Engineer: The site on the ethanolamine utilization protein EutQ mixes acidic side chains with arginines and aromatic rings. How does a nanobody satisfy both charges while covering those rings?

Target: MTGVTVTKPSYSAAEDRDFGPAKIEHRTAGTALSKLGTYFMVFQEDFYSDPWQLQYEESIFVIKGQLRIREGDKVTVGDPGDLVVLPKGVIVEYGGDIGTEVVLSITPVNWRDEI

Starting nanobody: EVQLVESGGGLVQPGGSLRLSCAASGRTFLIQVMAWFRQAPGQEREFVAGIRWANGNTLYADSVRGRFTNSRDNSKNTLYLQMNSLRAEDTAVYYCAAEVGPGGRIQTPTEEFDYWGQGTLVTVSS

Co-folded model of the target and the binder:
Amino acid sequence: MTGVTVTKPSYSAAEDRDFGPAKIEHRTAGTALSKLGTYFMVFQEDFYSDPWQLQYEESIFVIKGQLRIREGDKVTVGDPGDLVVLPKGVIVEYGGDIGTEVVLSITPVNWRDEI
Amino acid sequence: EVQLVESGGGLVQPGGSLRLSCAASGRTFLIQVMAWFRQAPGQEREFVAGIRWANGNTLYADSVRGRFTNSRDNSKNTLYLQMNSLRAEDTAVYYCAAEVGPGGRIQTPTEEFDYWGQGTLVTVSS
Repeated sequence: MTGVTVTKPSYSAAEDRDFGPAKIEHRTAGTALSKLGTYFMVFQEDFYSDPWQLQYEESIFVIKGQLRIREGDKVTVGDPGDLVVLPKGVIVEYGGDIGTEVVLSITPVNWRDEI
Repeated sequence: EVQLVESGGGLVQPGGSLRLSCAASGRTFLIQVMAWFRQAPGQEREFVAGIRWANGNTLYADSVRGRFTNSRDNSKNTLYLQMNSLRAEDTAVYYCAAEVGPGGRIQTPTEEFDYWGQGTLVTVSS
């Protein structure tokens, strides 16, 4: 499909996964997009994820609550309306207040095929 | 790439012990979870034990809890499974598996794991 399409929220247990303190949903899975992946995340617990070195570029838009991205001793805070940008190669831990919602996009979405 | 190689399988009598090892090599910095699965003839692979690589926290299948101990040595990129009080029902090929990517929660379905070893046979028999 080469035209403009709309994806709707999917709450299938087979497609949703845990992501440290959060639930994450791949909202562009099964679409025609080959490079860009977009995910929604809802923080459900008050702790930081394990450290992760990004294998892709990432942007995170904060819908509600407060996002916190930790790099060692440094914490970058995102409030509603903020866009947090994460370059490939940074080592980060993901955290946020319980109930924080974000939408994030990564490129390339097929990064597992390239590592 | 991540490569996983199991060792330590063998023949053992009921009540005996074995220690399995799984050496990880390649881009091991991507590993978030490692796990042991096993497969008896005619059965699907089943989760045995998993470990969060960053902190060593473990999850065990009910059938092995109290008898098996999962552990890791980060300096050697090696996962261990100490199997005690072995029973005939523990006979299986044991596979090491690794999950790469962000998250850190131990998942148990096989499709959540990105890399697999070739397996090591454990036979428990009189």

Analyst: At the start, its CDR1 loop lies against target Trp52 and Gln55, CDR2 meets Asp50, and CDR3 pairs charges with Arg17, Asp18, Glu45 and Arg112. Numbering is sequential along each chain, not an antibody scheme. All structures and binding effects here are model predictions, not experimental findings.

Engineer: Each step alters the template, meaning the best nanobody so far. How does Gly101→Asn/Arg105→Tyr in CDR3 affect binding?

Analyst: Negatively, the prediction says. No reliable pose emerges. Tyrosine cannot reproduce Arg105's salt bridges to target Asp18 and Glu45, a plausible cost, though Asn101 may contribute.

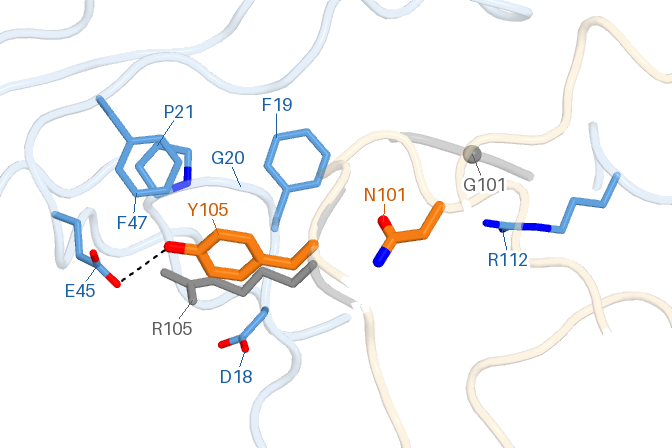
Gly101→Asn/Arg105→Tyr near target Asp18, Glu45 and Arg112, with old side chains gray, new ones orange and target residues blue. Throughout, dashed lines are the polar contacts of just the one model drawn; the discussion ignores those that don't recur across predictions.

Engineer: Does Gly101→Pro/Gly103→Ile damage the interface?

Analyst: Yes, predicted binding suffers, and the pose is uncertain. Gly103 has a backbone hydrogen bond to target Gly20, and replacing two flexible glycines may restrict the loop's shape.

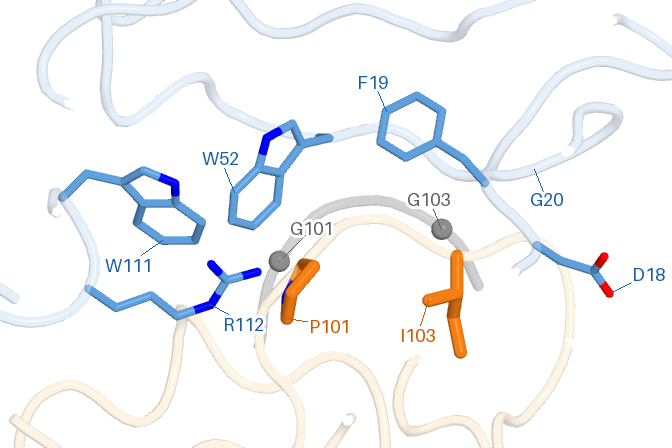
Gly101→Pro/Gly103→Ile near target Gly20, Trp52 and Trp111.

Engineer: What follows from Val100→Lys?

Analyst: Decline, as modelled, with no dependable pose. Val100's backbone hydrogen-bonds to target Arg112, so lysine may bring an unwelcome positive charge beside it.

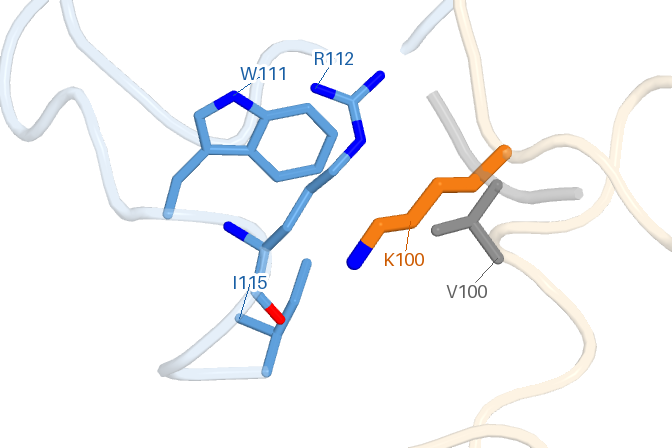
Val100→Lys near target Trp111, Arg112 and Ile115.

Engineer: Is Leu30→Ile/Glu99→Arg an improvement?

Analyst: Yes, a predicted improvement, and it becomes the template. In CDR1, Ile30 keeps leucine's contacts with target Trp52 and Gln55 but leaves Ile115. In CDR3, Arg99 trades a salt bridge with target Arg17 for a hydrogen bond to Asp18's backbone, despite the neighboring like charge. Binder Glu1 and Arg27 gain hydrogen bonds to the target's tail, perhaps compensating. Neither replacement can take sole credit.

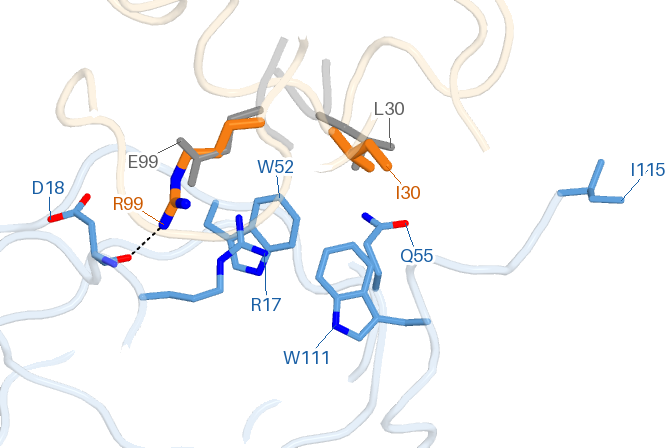
Leu30→Ile/Glu99→Arg near target Arg17, Asp18, Trp52 and Gln55.

Engineer: How would you describe the impact of Gln32→Asn/Arg99→Ile?

Analyst: Strongly negative, in the prediction, and the complex is poorly defined. Shorter asparagine may miss Gln32's contacts with target Pro51 and Trp52, while isoleucine's side chain cannot hydrogen-bond to Asp18.

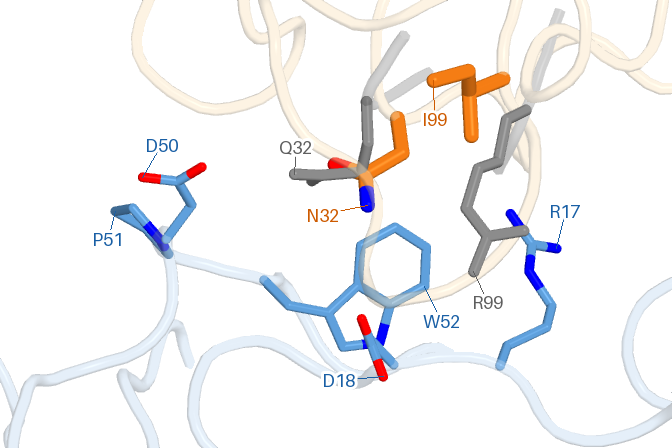
Gln32→Asn/Arg99→Ile near target Asp18, Pro51 and Trp52.

Engineer: Does Gly103→Val harm the interface?

Analyst: No, predicted binding benefits greatly, and this is the new template. Glycine only grazes the target here, whereas valine rests against target Asp50 and bonds to it backbone to backbone. Binder Arg99 also gains a salt bridge to target Asp18. A small branched side chain seems to fill space and steady the loop.

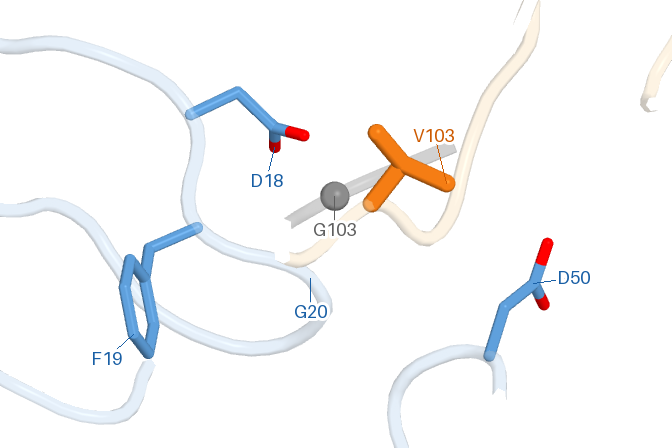
Gly103→Val near target Phe19, Gly20 and Asp50.

Engineer: Your word for Tyr115→Phe, at the end of CDR3?

Analyst: Decline, and a steep one by prediction. Tyrosine hydrogen-bonds to the backbone of target Arg112; phenylalanine lacks the hydroxyl and makes no lasting contact. Binder Glu1 and Arg27 lose nearby contacts too, suggesting that the hydroxyl secures this whole edge.

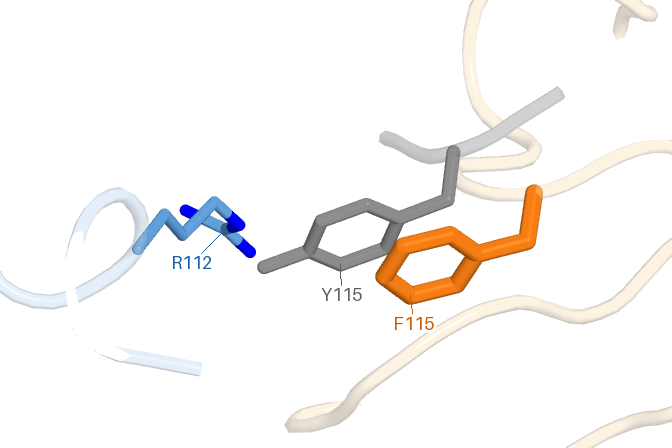
Tyr115→Phe near target Arg112.

Engineer: Does Gly104→Ile/Arg105→Val improve binding?

Analyst: No, a large computed regression, without a trustworthy pose. Valine forfeits the salt bridges to target Asp18 and Glu45, and isoleucine may crowd a spot where glycine just brushes Gly20 and Phe47.

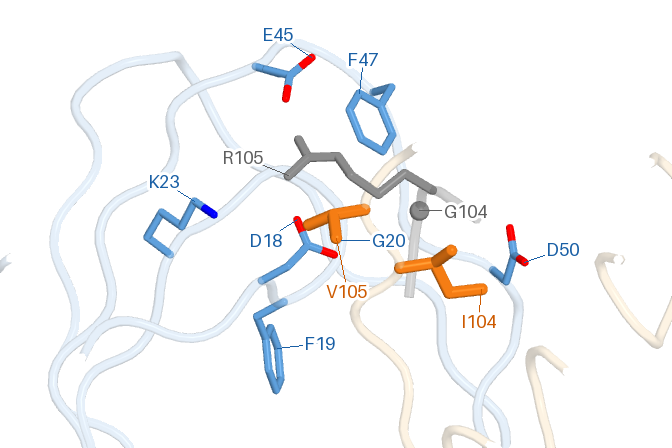
Gly104→Ile/Arg105→Val, laid onto the template's pose, near target Asp18, Glu45 and Phe47.

Engineer: What is the impact of Arg27→Asp/Asp114→Ser?

Analyst: Very negative, the model indicates, leaving the pose unresolved. CDR1's Arg27 hydrogen-bonds to target Gln55 and pairs with Glu114, which aspartate would probably repel. CDR3's Asp114 bridges target Arg17 and Arg112, and serine lacks the charge for that.

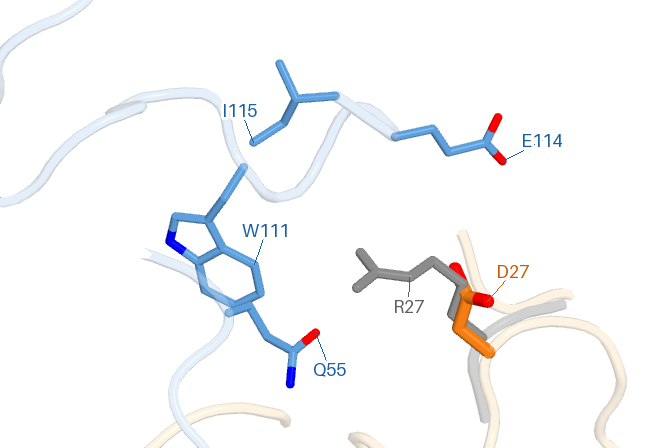
Arg27→Asp near target Gln55, Glu114 and Ile115.

Engineer: Can you tell whether Val103→Ile/Thr108→Ser hurts the interface?

Analyst: Yes, expected binding suffers badly. Ile103 loses valine's packing and backbone bond with target Asp50, and Ser108 gives up threonine's contact with Asp18. Isoleucine may be too large here, though it is never tried alone.

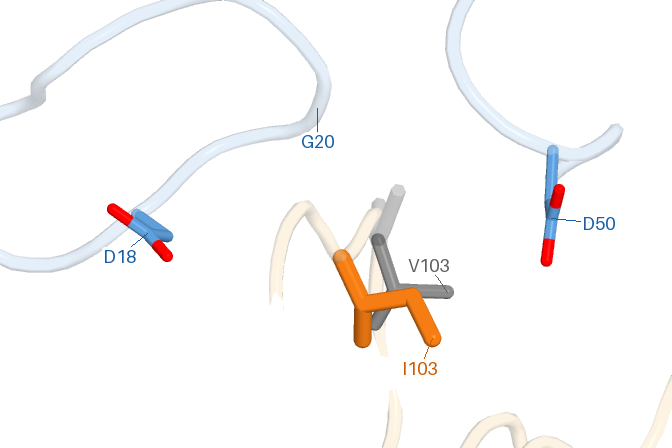
Val103→Ile near target Asp18, Gly20 and Asp50.

Engineer: The consequence of Ile30→Leu/Gly101→Met?

Analyst: None, as predicted, so the template stays. Methionine settles against target Arg17, Phe19 and Arg112, showing that this position can hold more than glycine. However, Leu30 loses target Trp52, and Arg99 loses its salt bridge to target Asp18. Gains and losses appear to cancel.

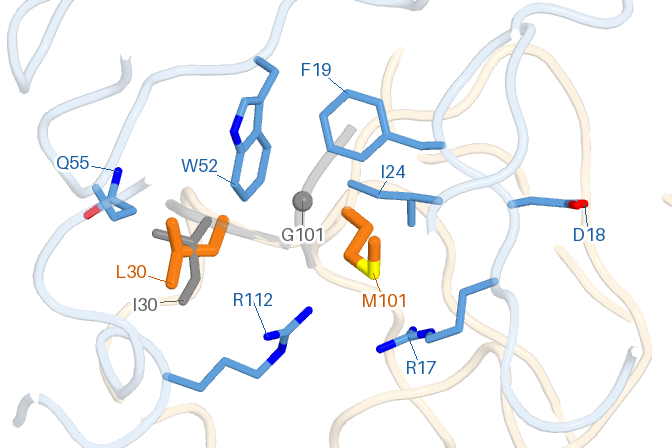
Ile30→Leu/Gly101→Met near target Arg17, Phe19, Trp52 and Arg112.

Engineer: Does Asp114→Val represent an improvement?

Analyst: No, a major predicted regression, with no credible pose. This lone replacement removes the carboxylate between target Arg17 and Arg112, implying that those salt bridges anchor the complex.

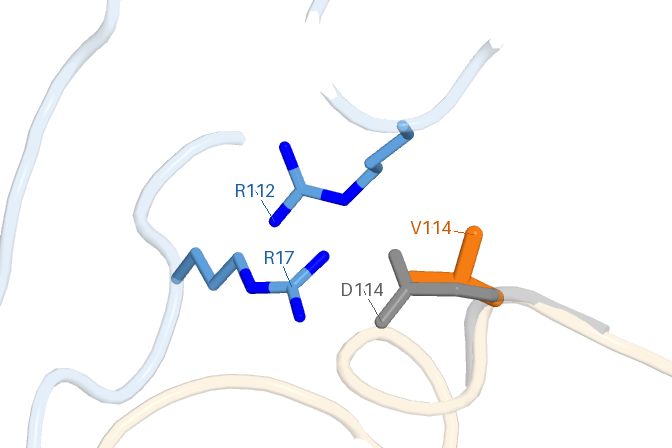
Asp114→Val, laid onto the template's pose, near target Arg17 and Arg112.

Engineer: How does Asn55→Asp/Thr110→Glu, in CDR2 and CDR3, affect binding?

Analyst: Positively, the prediction says, and it becomes the template. Neither position holds a steady target contact before or after, so direct contacts do not explain the gain. Elsewhere, binder Pro102 bonds to target Gly20 and Gln107 meets Asp18, while Arg99 loses its salt bridge there.

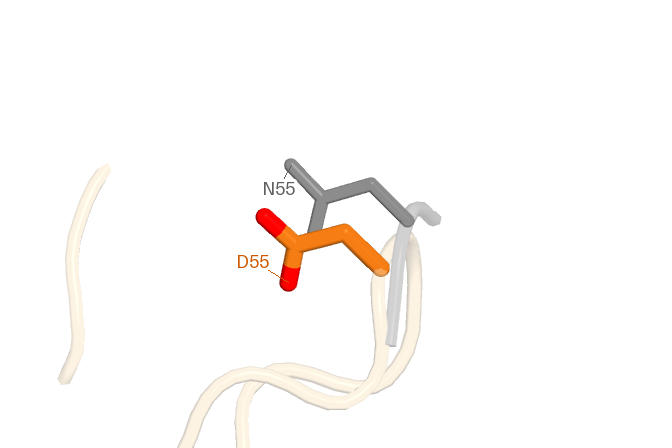
Asn55→Asp, with no target residue close enough to draw.

Engineer: Does Gln32→Pro/Arg105→Asn damage the interface?

Analyst: Yes, modelled binding suffers. Proline still touches target Trp52, but asparagine loses the Glu45 salt bridge, and binder Glu1 loses its backbone bonds to the target's tail. Either loss could matter.

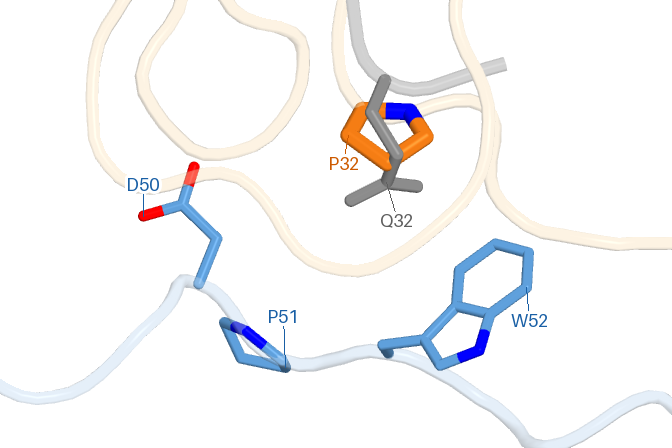
Gln32→Pro near target Asp50, Pro51 and Trp52.

Engineer: A verdict on Gly104→Arg/Arg105→His?

Analyst: Decline, by prediction. Arg104 adds packing against target Gly20 and Phe47, but His105 offers Glu45 a hydrogen bond in place of a salt bridge. The extra contact apparently does not replace the charge pair.

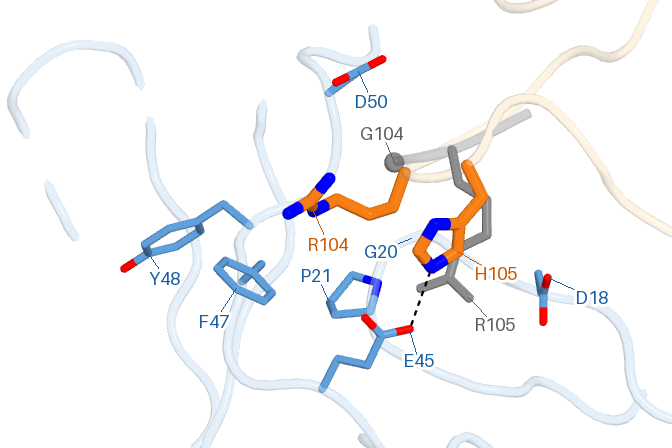
Gly104→Arg/Arg105→His near target Gly20, Glu45 and Phe47.

Engineer: Is Asn57→Asp/Arg99→Gly an improvement?

Analyst: No, a computed regression. CDR2 position 57 has no stable target contact either way. Glycine gives up Arg99's packing on target Arg17 and its bond to Asp18's backbone, the likelier cause, although the pair is not separated.

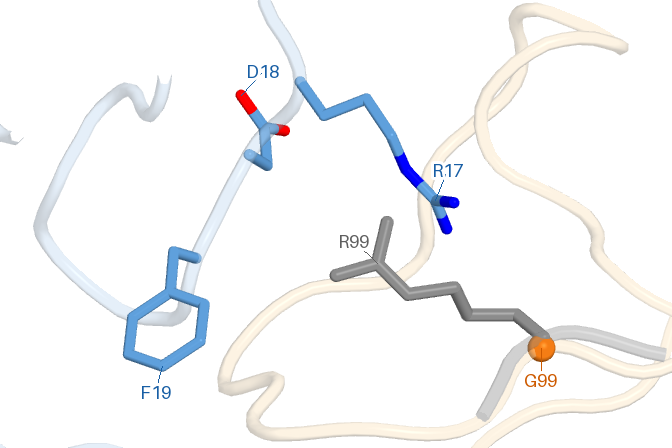
Arg99→Gly near target Arg17, Asp18 and Phe19.

Engineer: Which design comes out best overall?

Analyst: The one carrying Leu30→Ile/Asn55→Asp/Glu99→Arg/Gly103→Val/Thr110→Glu. It is predicted to bind far better than the start, with a confidently modelled interface.

Final nanobody: EVQLVESGGGLVQPGGSLRLSCAASGRTFIIQVMAWFRQAPGQEREFVAGIRWADGNTLYADSVRGRFTNSRDNSKNTLYLQMNSLRAEDTAVYYCAARVGPVGRIQTPEEEFDYWGQGTLVTVSS

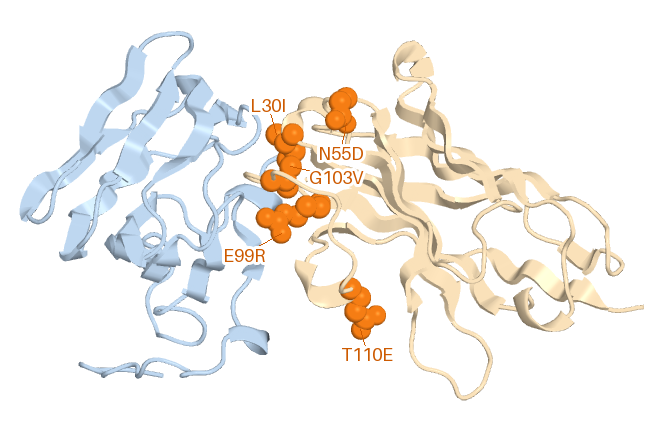
The final complex, with the target pale blue, the binder pale orange and side chains that differ from the start as orange spheres.

Engineer: So what does this target want from a binder?

Analyst: Single replacements give the clearest evidence. The predictions favor an acid at binder position 114 between target Arg17 and Arg112, tyrosine's hydroxyl at 115 for Arg112's backbone, and compact valine at 103 against Asp50. They disfavor lysine at 100, where valine lies against target Trp111 and Arg112.

Paired replacements suggest keeping binder arginines at 27, 99 and 105, facing target Glu114, Asp18's backbone and Glu45 respectively. Binder Ile30, Gln32 and Pro102 cover target Trp52, while binder Arg52 and Glu112 pair with target Asp50 and Arg17, though 52, 102 and 112 are never varied. The predictions argue against removing the anchoring charges and, less firmly, against isoleucine at 103 or bulk at 104.